# Fitting a helical minibinder to a DUF2730 family protein

Just past a proline in the target, a histidine marked one end of a long binding site built from helices, where leucines and valines lay among glutamines and arginines. The target was a DUF2730 family protein from Ideonella dechloratans, or possibly one domain of it, and the binder was a 71-residue minibinder that met it with two helices.

Target sequence: MQLNDLLPWFNPGLAVASAIYTWVATRDKDNSQHIKAVEEAMTKRLAEHASQLAEHNLRLEHVQTVQAHMPTHKDVSDLRTELAALRTQQAATGQDVKVIRDSVDSLREYLMRKD

Starting binder sequence: SGLEAMLASAKEQIKQFREQIKNVKKSEKSLKDDDSEDAKALKKSLKKIREIAEDNLDLVEDLADVLEEAI

This is the structural model for those sequences.
């Protein structure tokens, strides 16, 4: 596992929040460019989440394969370590999804208020 | 089309989380009758993964609902 793999999940929520703030603060100018930037950022993060989920499902299939072949104590310890890493990665994805959901809600409210 | 692309991605994630939950439940069931300490520990770890996947599924379903209303 690379430490750099953890840094992107620390930044995605901030990036989305920053884009939303910029969009609101500059709404008297060209809103189409800022809305496009927010949509592109959220779309990219969701695509990354979908790719991560597919990888996580393959790793979980491996867990099932090891379970079926009479795992040693070391094998169980290694599986638990991998499951803990998956759990952490998925919890981070969940927080990012929550931020994206709240961001879409804010966009919808802005558009409704503006008529 | 940006919101529609996001909705398509959310629907794919819902499918993937449902598959993940199904597969983890199978793994938990395969350990049901194994009383060894290693099996108990692994079941606990699998349960934690399933619980997070269930929480994430709920979040992505909420996101899909909000996206549909925005479209």
């Amino acid at each position: 596992m690379q430490l750099n793999d953890l840094l992107p999940w620390f930044n995605p929520g901030l990036a989305v929040a920053s884009a939303i703030y910029t969009w609101v603060a500059t709404r008297d100018k060209d809103n189409s460019q800022h809305i496009k930037a927010v949509e592109e950022a959220m779309t990219k993060r969701l695509a990354e989440h979908a790719s991560q989920l597919a990888e996580h499902n393959l790793r979980l299939e491996h867990v099932q394969t090891v379970q079926a072949h009479m795992p040693t104590h070391k094998d169980v310890s290694d599986l638990r370590t991998e499951l803990a890493a998956l759990r952490t990665q998925q919890a981070a994805t969940g927080q990012d999804v929550k931020v994206i959901r709240d961001s879409v809600d804010s966009l919808r409210e802005y558009l409704m208020r503006k008529d | 089309s940006g919101l529609e692309a996001m909705l398509a991605s959310a629907k794919e994630q819902i499918k993937q989380f449902r598959e993940q939950i199904k597969n983890v439940k199978k793994s938990e069931k395969s350990l049901k009758d194994d009383d060894s300490e290693d099996a108990k520990a692994l079941k606990k770890s699998l349960k934690k993964i399933r619980e997070i996947a269930e929480d994430n599924l709920d979040l992505v379903e909420d996101l899909a609902d909000v996206l549909e209303e925005a479209i």

Every structure here, and every gain, loss or tie in binding, was estimated by computer rather than measured. Each variant was built from the parent sequence, meaning the best design up to that point, and compared with it.

## The middle of the first helix and the length of the second

Against the target, Q13M made for a better predicted binder. On the binder's first helix, Q13 had hydrogen-bonded to the backbone of target L46 and rested against target H49, A50 and L53. Methionine gave up that bond and lay against target L46, H49 and A50. This largely nonpolar patch probably suited a flexible, oily side chain better than an amide. The variant became the parent sequence.

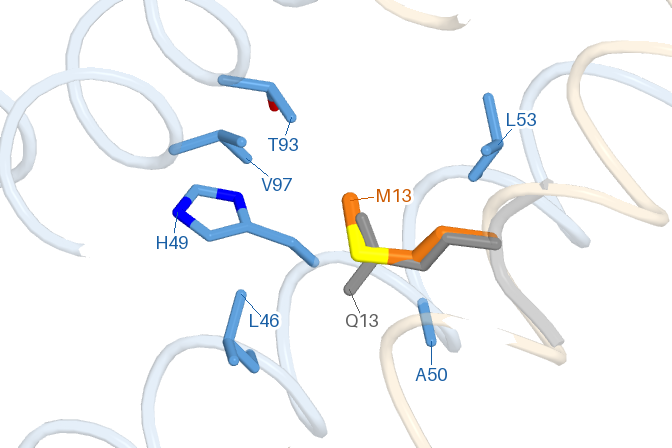
Q13M beside target L46, H49, A50 and L53, with the old side chain in gray, the new one in orange and target residues in blue. The close-ups each come from a single predicted structure, whose polar contacts are dashed; the text counts only contacts that most of the models share.

With L42E and V60Y, both on the second helix, the binder was expected to bind much less tightly. Glutamate at 42 still reached target Q67 but lost target L79, while tyrosine at 60 kept target V97 and added a hydrogen bond to target H49. A charge beside leucine or a bulky ring in place of valine could each have been costly. Neither was kept.

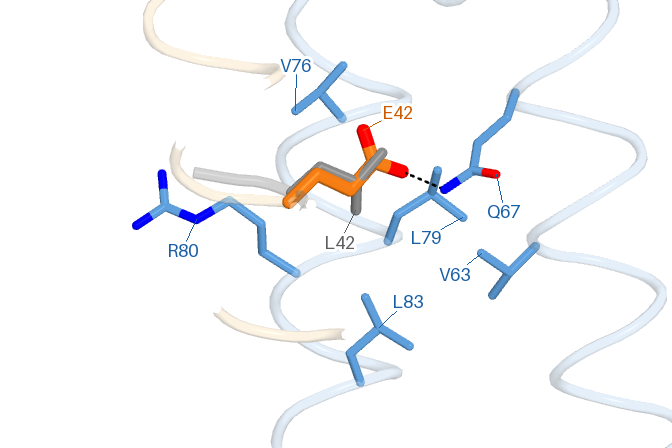
L42E with target V63, Q67, V76, L79, R80 and L83.

Checked in silico, E19M with E69R looked like a wash. Methionine removed a negative charge near target E61 and only grazed target N57. Arginine turned a salt bridge with target R108 into a meeting of like charges. The effects might have cancelled, or both might have been small. The parent sequence stayed.

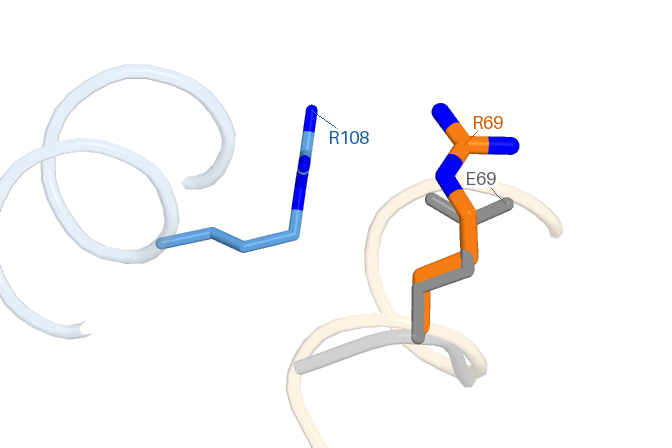
E69R beside target R108.

I52M together with D62V made for a far worse predicted binder and was dropped. Methionine kept the contacts of I52 with target R87 and Q90 and added target A91. Valine touched target R101 but could not replace the aspartate's salt bridge to it. That lost charge pair was a plausible cause, although neither change was tested alone.

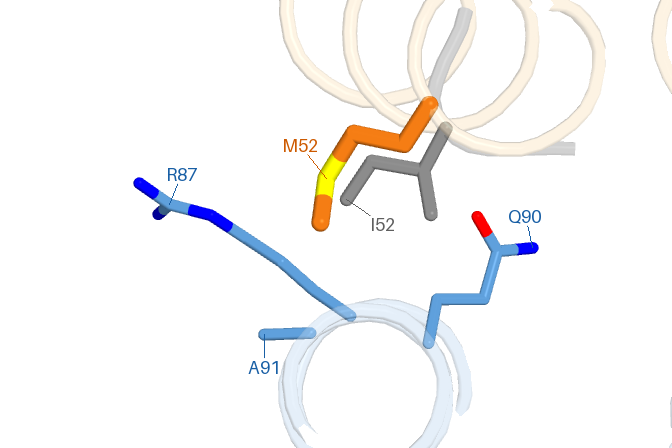
I52M with target R87, Q90 and A91.

With Q20M, the binder was expected to bind less tightly. Q20, on the first helix, had hydrogen-bonded to target N57 and leaned on target L60. Methionine touched target H56, L60 and Q90, but bonded to N57 only through its backbone, and the second helix lost its hydrogen bonds to target R80. Wider contact apparently did not make up for the missing amide, so glutamine stayed.

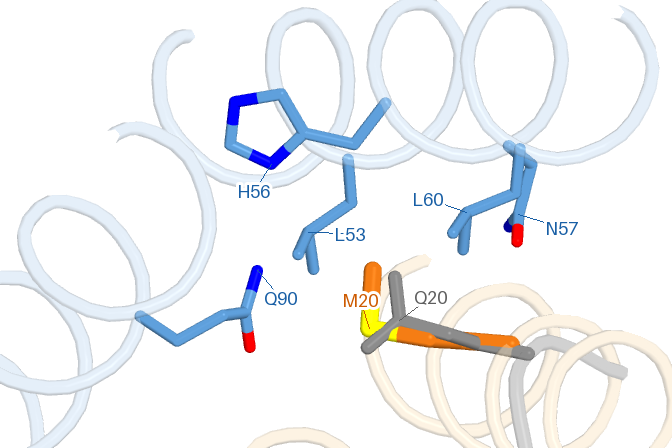
Q20M among target L53, H56, N57, L60 and Q90.

Tested alone in silico, E69R looked like a tie and was not adopted. The salt bridge to target R108 disappeared, and the new arginine scarcely reached that residue. This pair, at the binder's tail, probably contributed little, as is common for charges exposed to water.

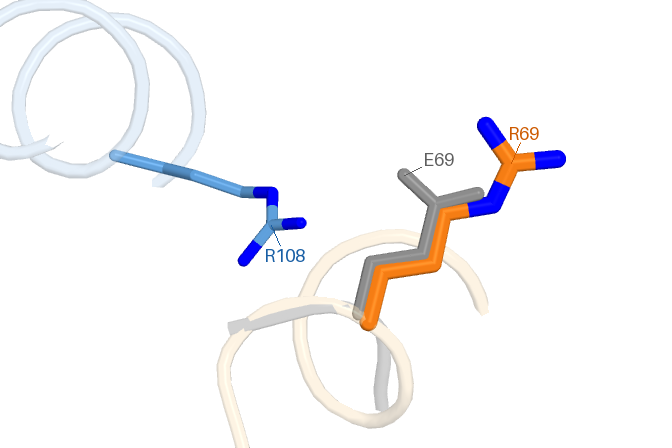
E69R next to target R108.

## The hydrophobic contacts and their rim

Against the target, L31H with L63Q made for a much poorer predicted binder and was discarded. L31 had rested on target Q67, and L63 had nestled among target L46, V97, I100 and R101. The variant could not be placed reliably, so its contacts were unknown. A polar amide in the mostly oily pocket around binder position 63 was a likely problem, but the histidine could have contributed.

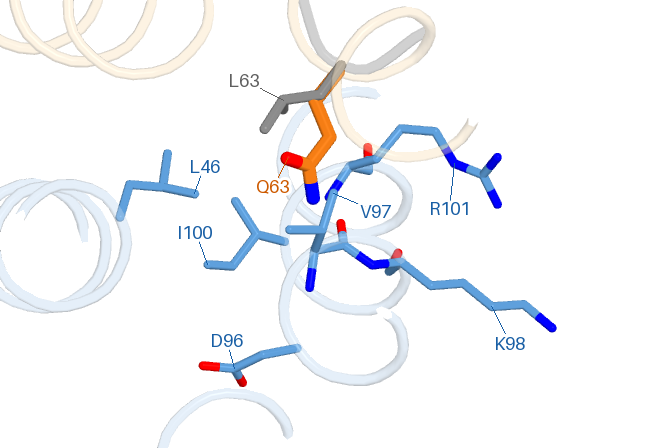
L63Q, with the variant laid onto the earlier design's pose, near target L46, V97, I100 and R101.

With L31I and I49Q, the binder was expected to hold less tightly, and both were set aside. Isoleucine at 31 all but lost target Q67. On the second helix, I49 had lain against target L83, L86 and R87; glutamine kept only L83 and formed a hydrogen bond to target Q90. That bond may have been poor payment for bringing a polar group among leucines, though position 31 might have shared the blame.

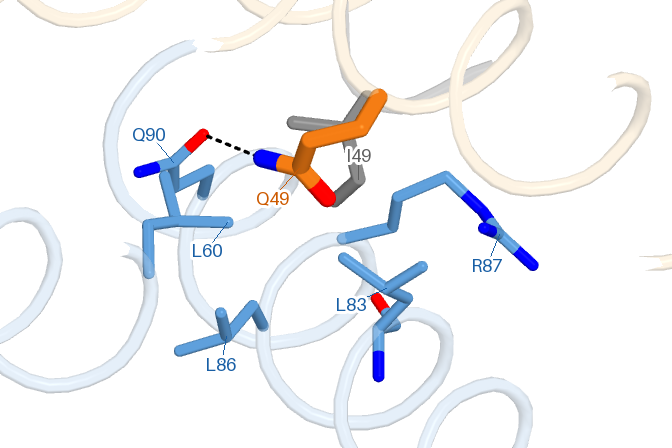
I49Q with target L60, L83, L86, R87 and Q90.

Checked in silico, L3F with N23L looked like an upgrade. Both sat on the first helix, where the old residues had only brushed target E39 and Q64, respectively. Phenylalanine settled against target E39 and V104. Leucine lay against target N57 and E61, with a backbone hydrogen bond to Q64, and neighboring binder V24 gained target L60. Either or both may have helped by filling loosely occupied space. The pair entered the parent sequence.

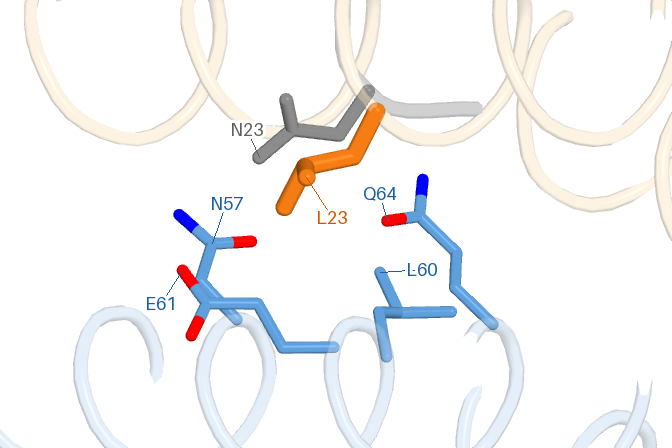
N23L with target N57, L60, E61 and Q64.

F3L combined with Q20H made for a far weaker predicted binder and was not kept. Returning to leucine at 3 preserved contact with target E39 but lost V104. Histidine at 20 kept the hydrogen bond to target N57 and the contact with L60, and added a bond to Q90. Hydrogen bonding at 20 was therefore no guarantee: the loss of the phenylalanine, the rigid shape of histidine, or both may have mattered.

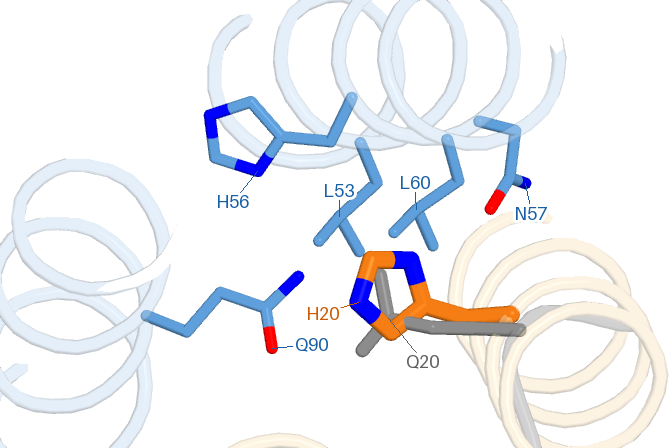
Q20H among target L53, H56, N57, L60 and Q90.

With A41S and L63F, the binder was expected to bind more weakly. Serine hydrogen-bonded to target R80, as the alanine's backbone had, while binder S45 lost its bond to that arginine. Phenylalanine kept the leucine's neighbors and added target V104, but binder M13 lost target L46. The ring may have crowded a pocket already well filled, though its effect was not isolated. The parent sequence stood.

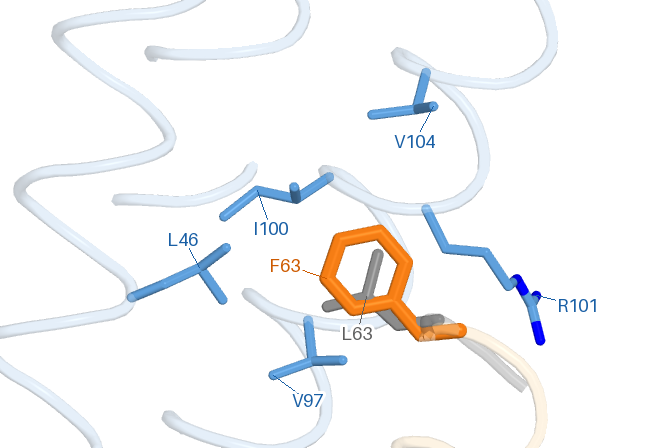
L63F with target L46, V97, I100, R101 and V104.

## The polar flanks and the leucines between them

In silico, E19I looked like a wash and was left out. Like methionine before it, isoleucine removed the negative charge near target E61 and hardly reached target N57. That apparent repulsion evidently cost little, perhaps because position 19 faced mostly water.

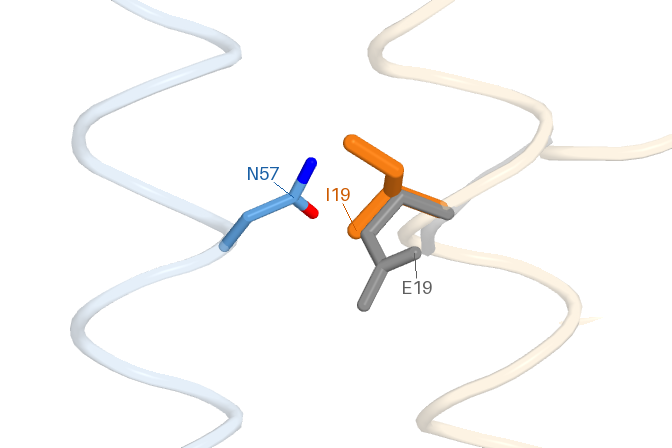
E19I near target N57.

Against the target, I49L made for an essentially unchanged predicted binder. Leucine kept target L86 and R87 and exchanged L83 for L60. Trading one leucine neighbor for another suggested that this spot accepted nonpolar side chains of different shapes. Isoleucine remained in the parent sequence.

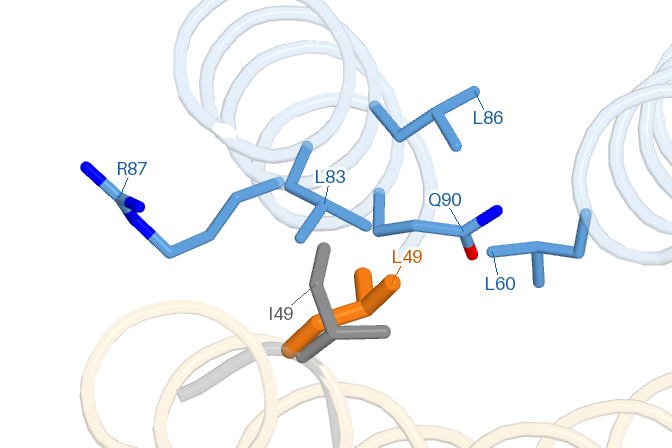
I49L with target L60, L83, L86, R87 and Q90.

With S27N and K48E, the binder was expected to bind about as tightly as before. Asparagine kept the backbone hydrogen bond to target Q67 and added contact with Q64. Glutamate replaced a like-charge encounter with target R87 by a salt bridge. Both looked helpful, but water competes for such polar groups, and binder D38 and L42 lost contact with target H73 and Q67, respectively. Neither change was retained.

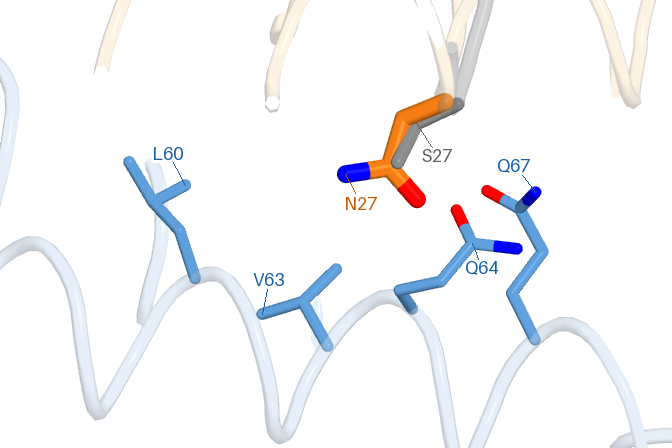
S27N with target L60, V63, Q64 and Q67.

Checked in silico, A41E with I49V looked like another tie and was passed over. Glutamate added a salt bridge to target R80, while the smaller valine kept target L83 but no longer reached L86 or R87. A gain might have offset a loss, or staying nonpolar at 49 might have mattered more than reach.

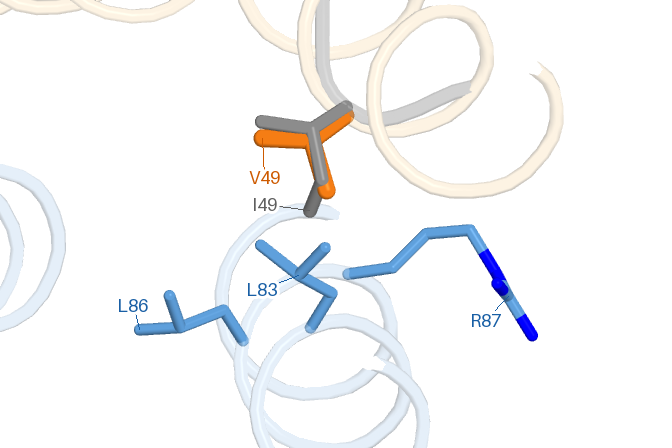
I49V with target L83, L86 and R87.

Q20M, now on the parent sequence carrying F3 and L23, made for a far worse predicted binder and was again rejected. Methionine touched target N57, L60 and Q90 but made no hydrogen bond to N57, and binder L31 and L42 both lost target Q67. Taken with the earlier methionine and histidine variants, this suggested that position 20 needed glutamine's combination of shape and polarity.

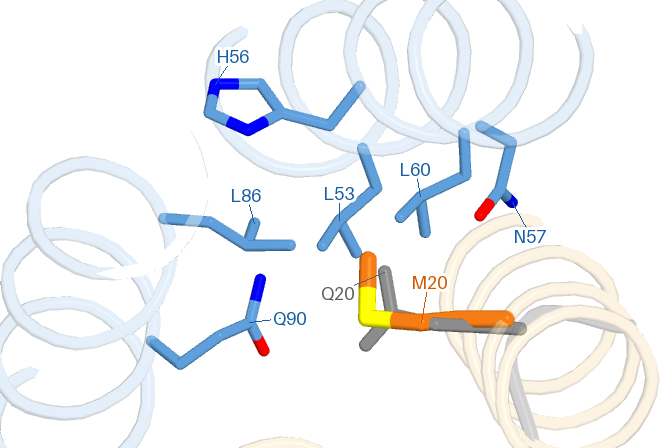
Q20M among target L53, H56, N57, L60, L86 and Q90.

With S9I and V66K, the binder was expected to bind just as tightly. On the first helix, isoleucine added target A47 to the serine's contact with target L46. On the second, lysine formed a salt bridge with target D105 but gave up the valine's contact with V104. The trades may simply have balanced, and the parent sequence was unchanged.

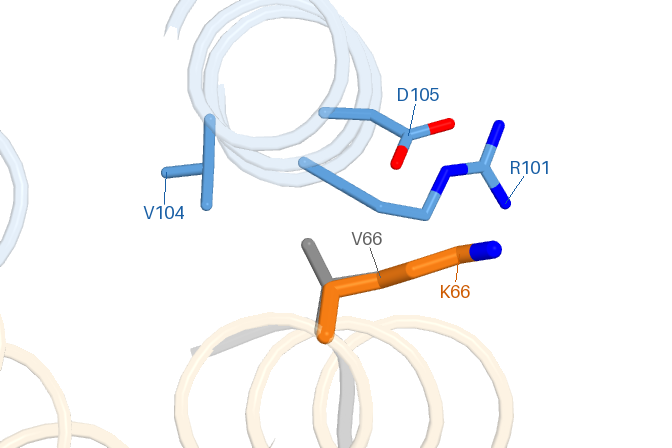
V66K with target R101, V104 and D105.

Checked in silico, S45A with L46H looked like an upgrade. On the second helix, alanine kept target L83 but gave up the serine's hydrogen bond to target R80. Histidine preserved binder L46's contact with L83 and also reached target Q67, touching it and hydrogen-bonding to it, while binder S27, S30 and L31 let go of that glutamine. Histidine may have suited this boundary between oily and polar surface, and alanine favors helices, but their effects were not separated. Both were kept.

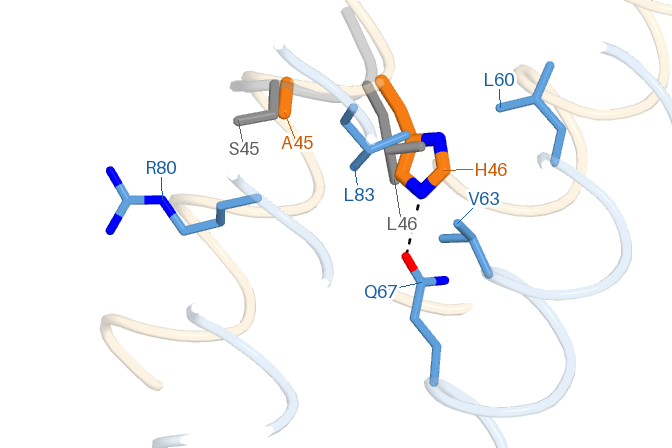
L46H and S45A with target L60, V63, Q67, R80 and L83.

## The whole interface

That variant was the best design overall. It carried L3F, Q13M, N23L, S45A and L46H, was predicted to bind far better than the starting design, and had a confidently modelled interface.

Final binder sequence: SGFEAMLASAKEMIKQFREQIKLVKKSEKSLKDDDSEDAKALKKAHKKIREIAEDNLDLVEDLADVLEEAI

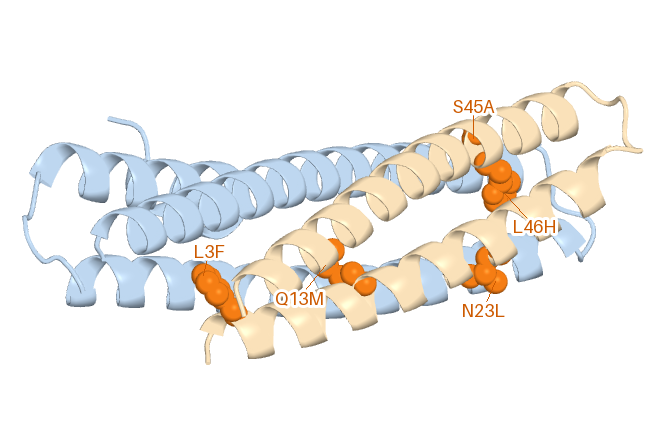
The whole final complex, with the target in pale blue, the binder in pale orange and the side chains that differ from the start as orange spheres.

The predictions favored nonpolar side chains along the target's hydrophobic stripe. The clearest case was methionine at binder position 13, against target L46, H49, A50 and L53. Evidence from paired changes supported leucine at 63 beside target V97 and I100, leucine at 42 beside target L79, and phenylalanine at 3 together with leucine at 23. Position 49, by target L83, tolerated isoleucine or leucine, and valine in a paired change.

They favored polar groups at particular places: glutamine at binder position 20 facing target N57 and, less certainly, aspartate at 62 facing target R101 and histidine at 46, alongside alanine at 45, facing target Q67. Changes of charge at 19, 41, 48, 66 and 69 brought no clear predicted benefit, even when they created salt bridges.

Above all, the predictions argued against replacing binder Q20. With the caution due to paired changes, they also disfavored polar or charged side chains at 42, 49 and 63, bulky rings at 60 and 63, and giving up the acid at 62.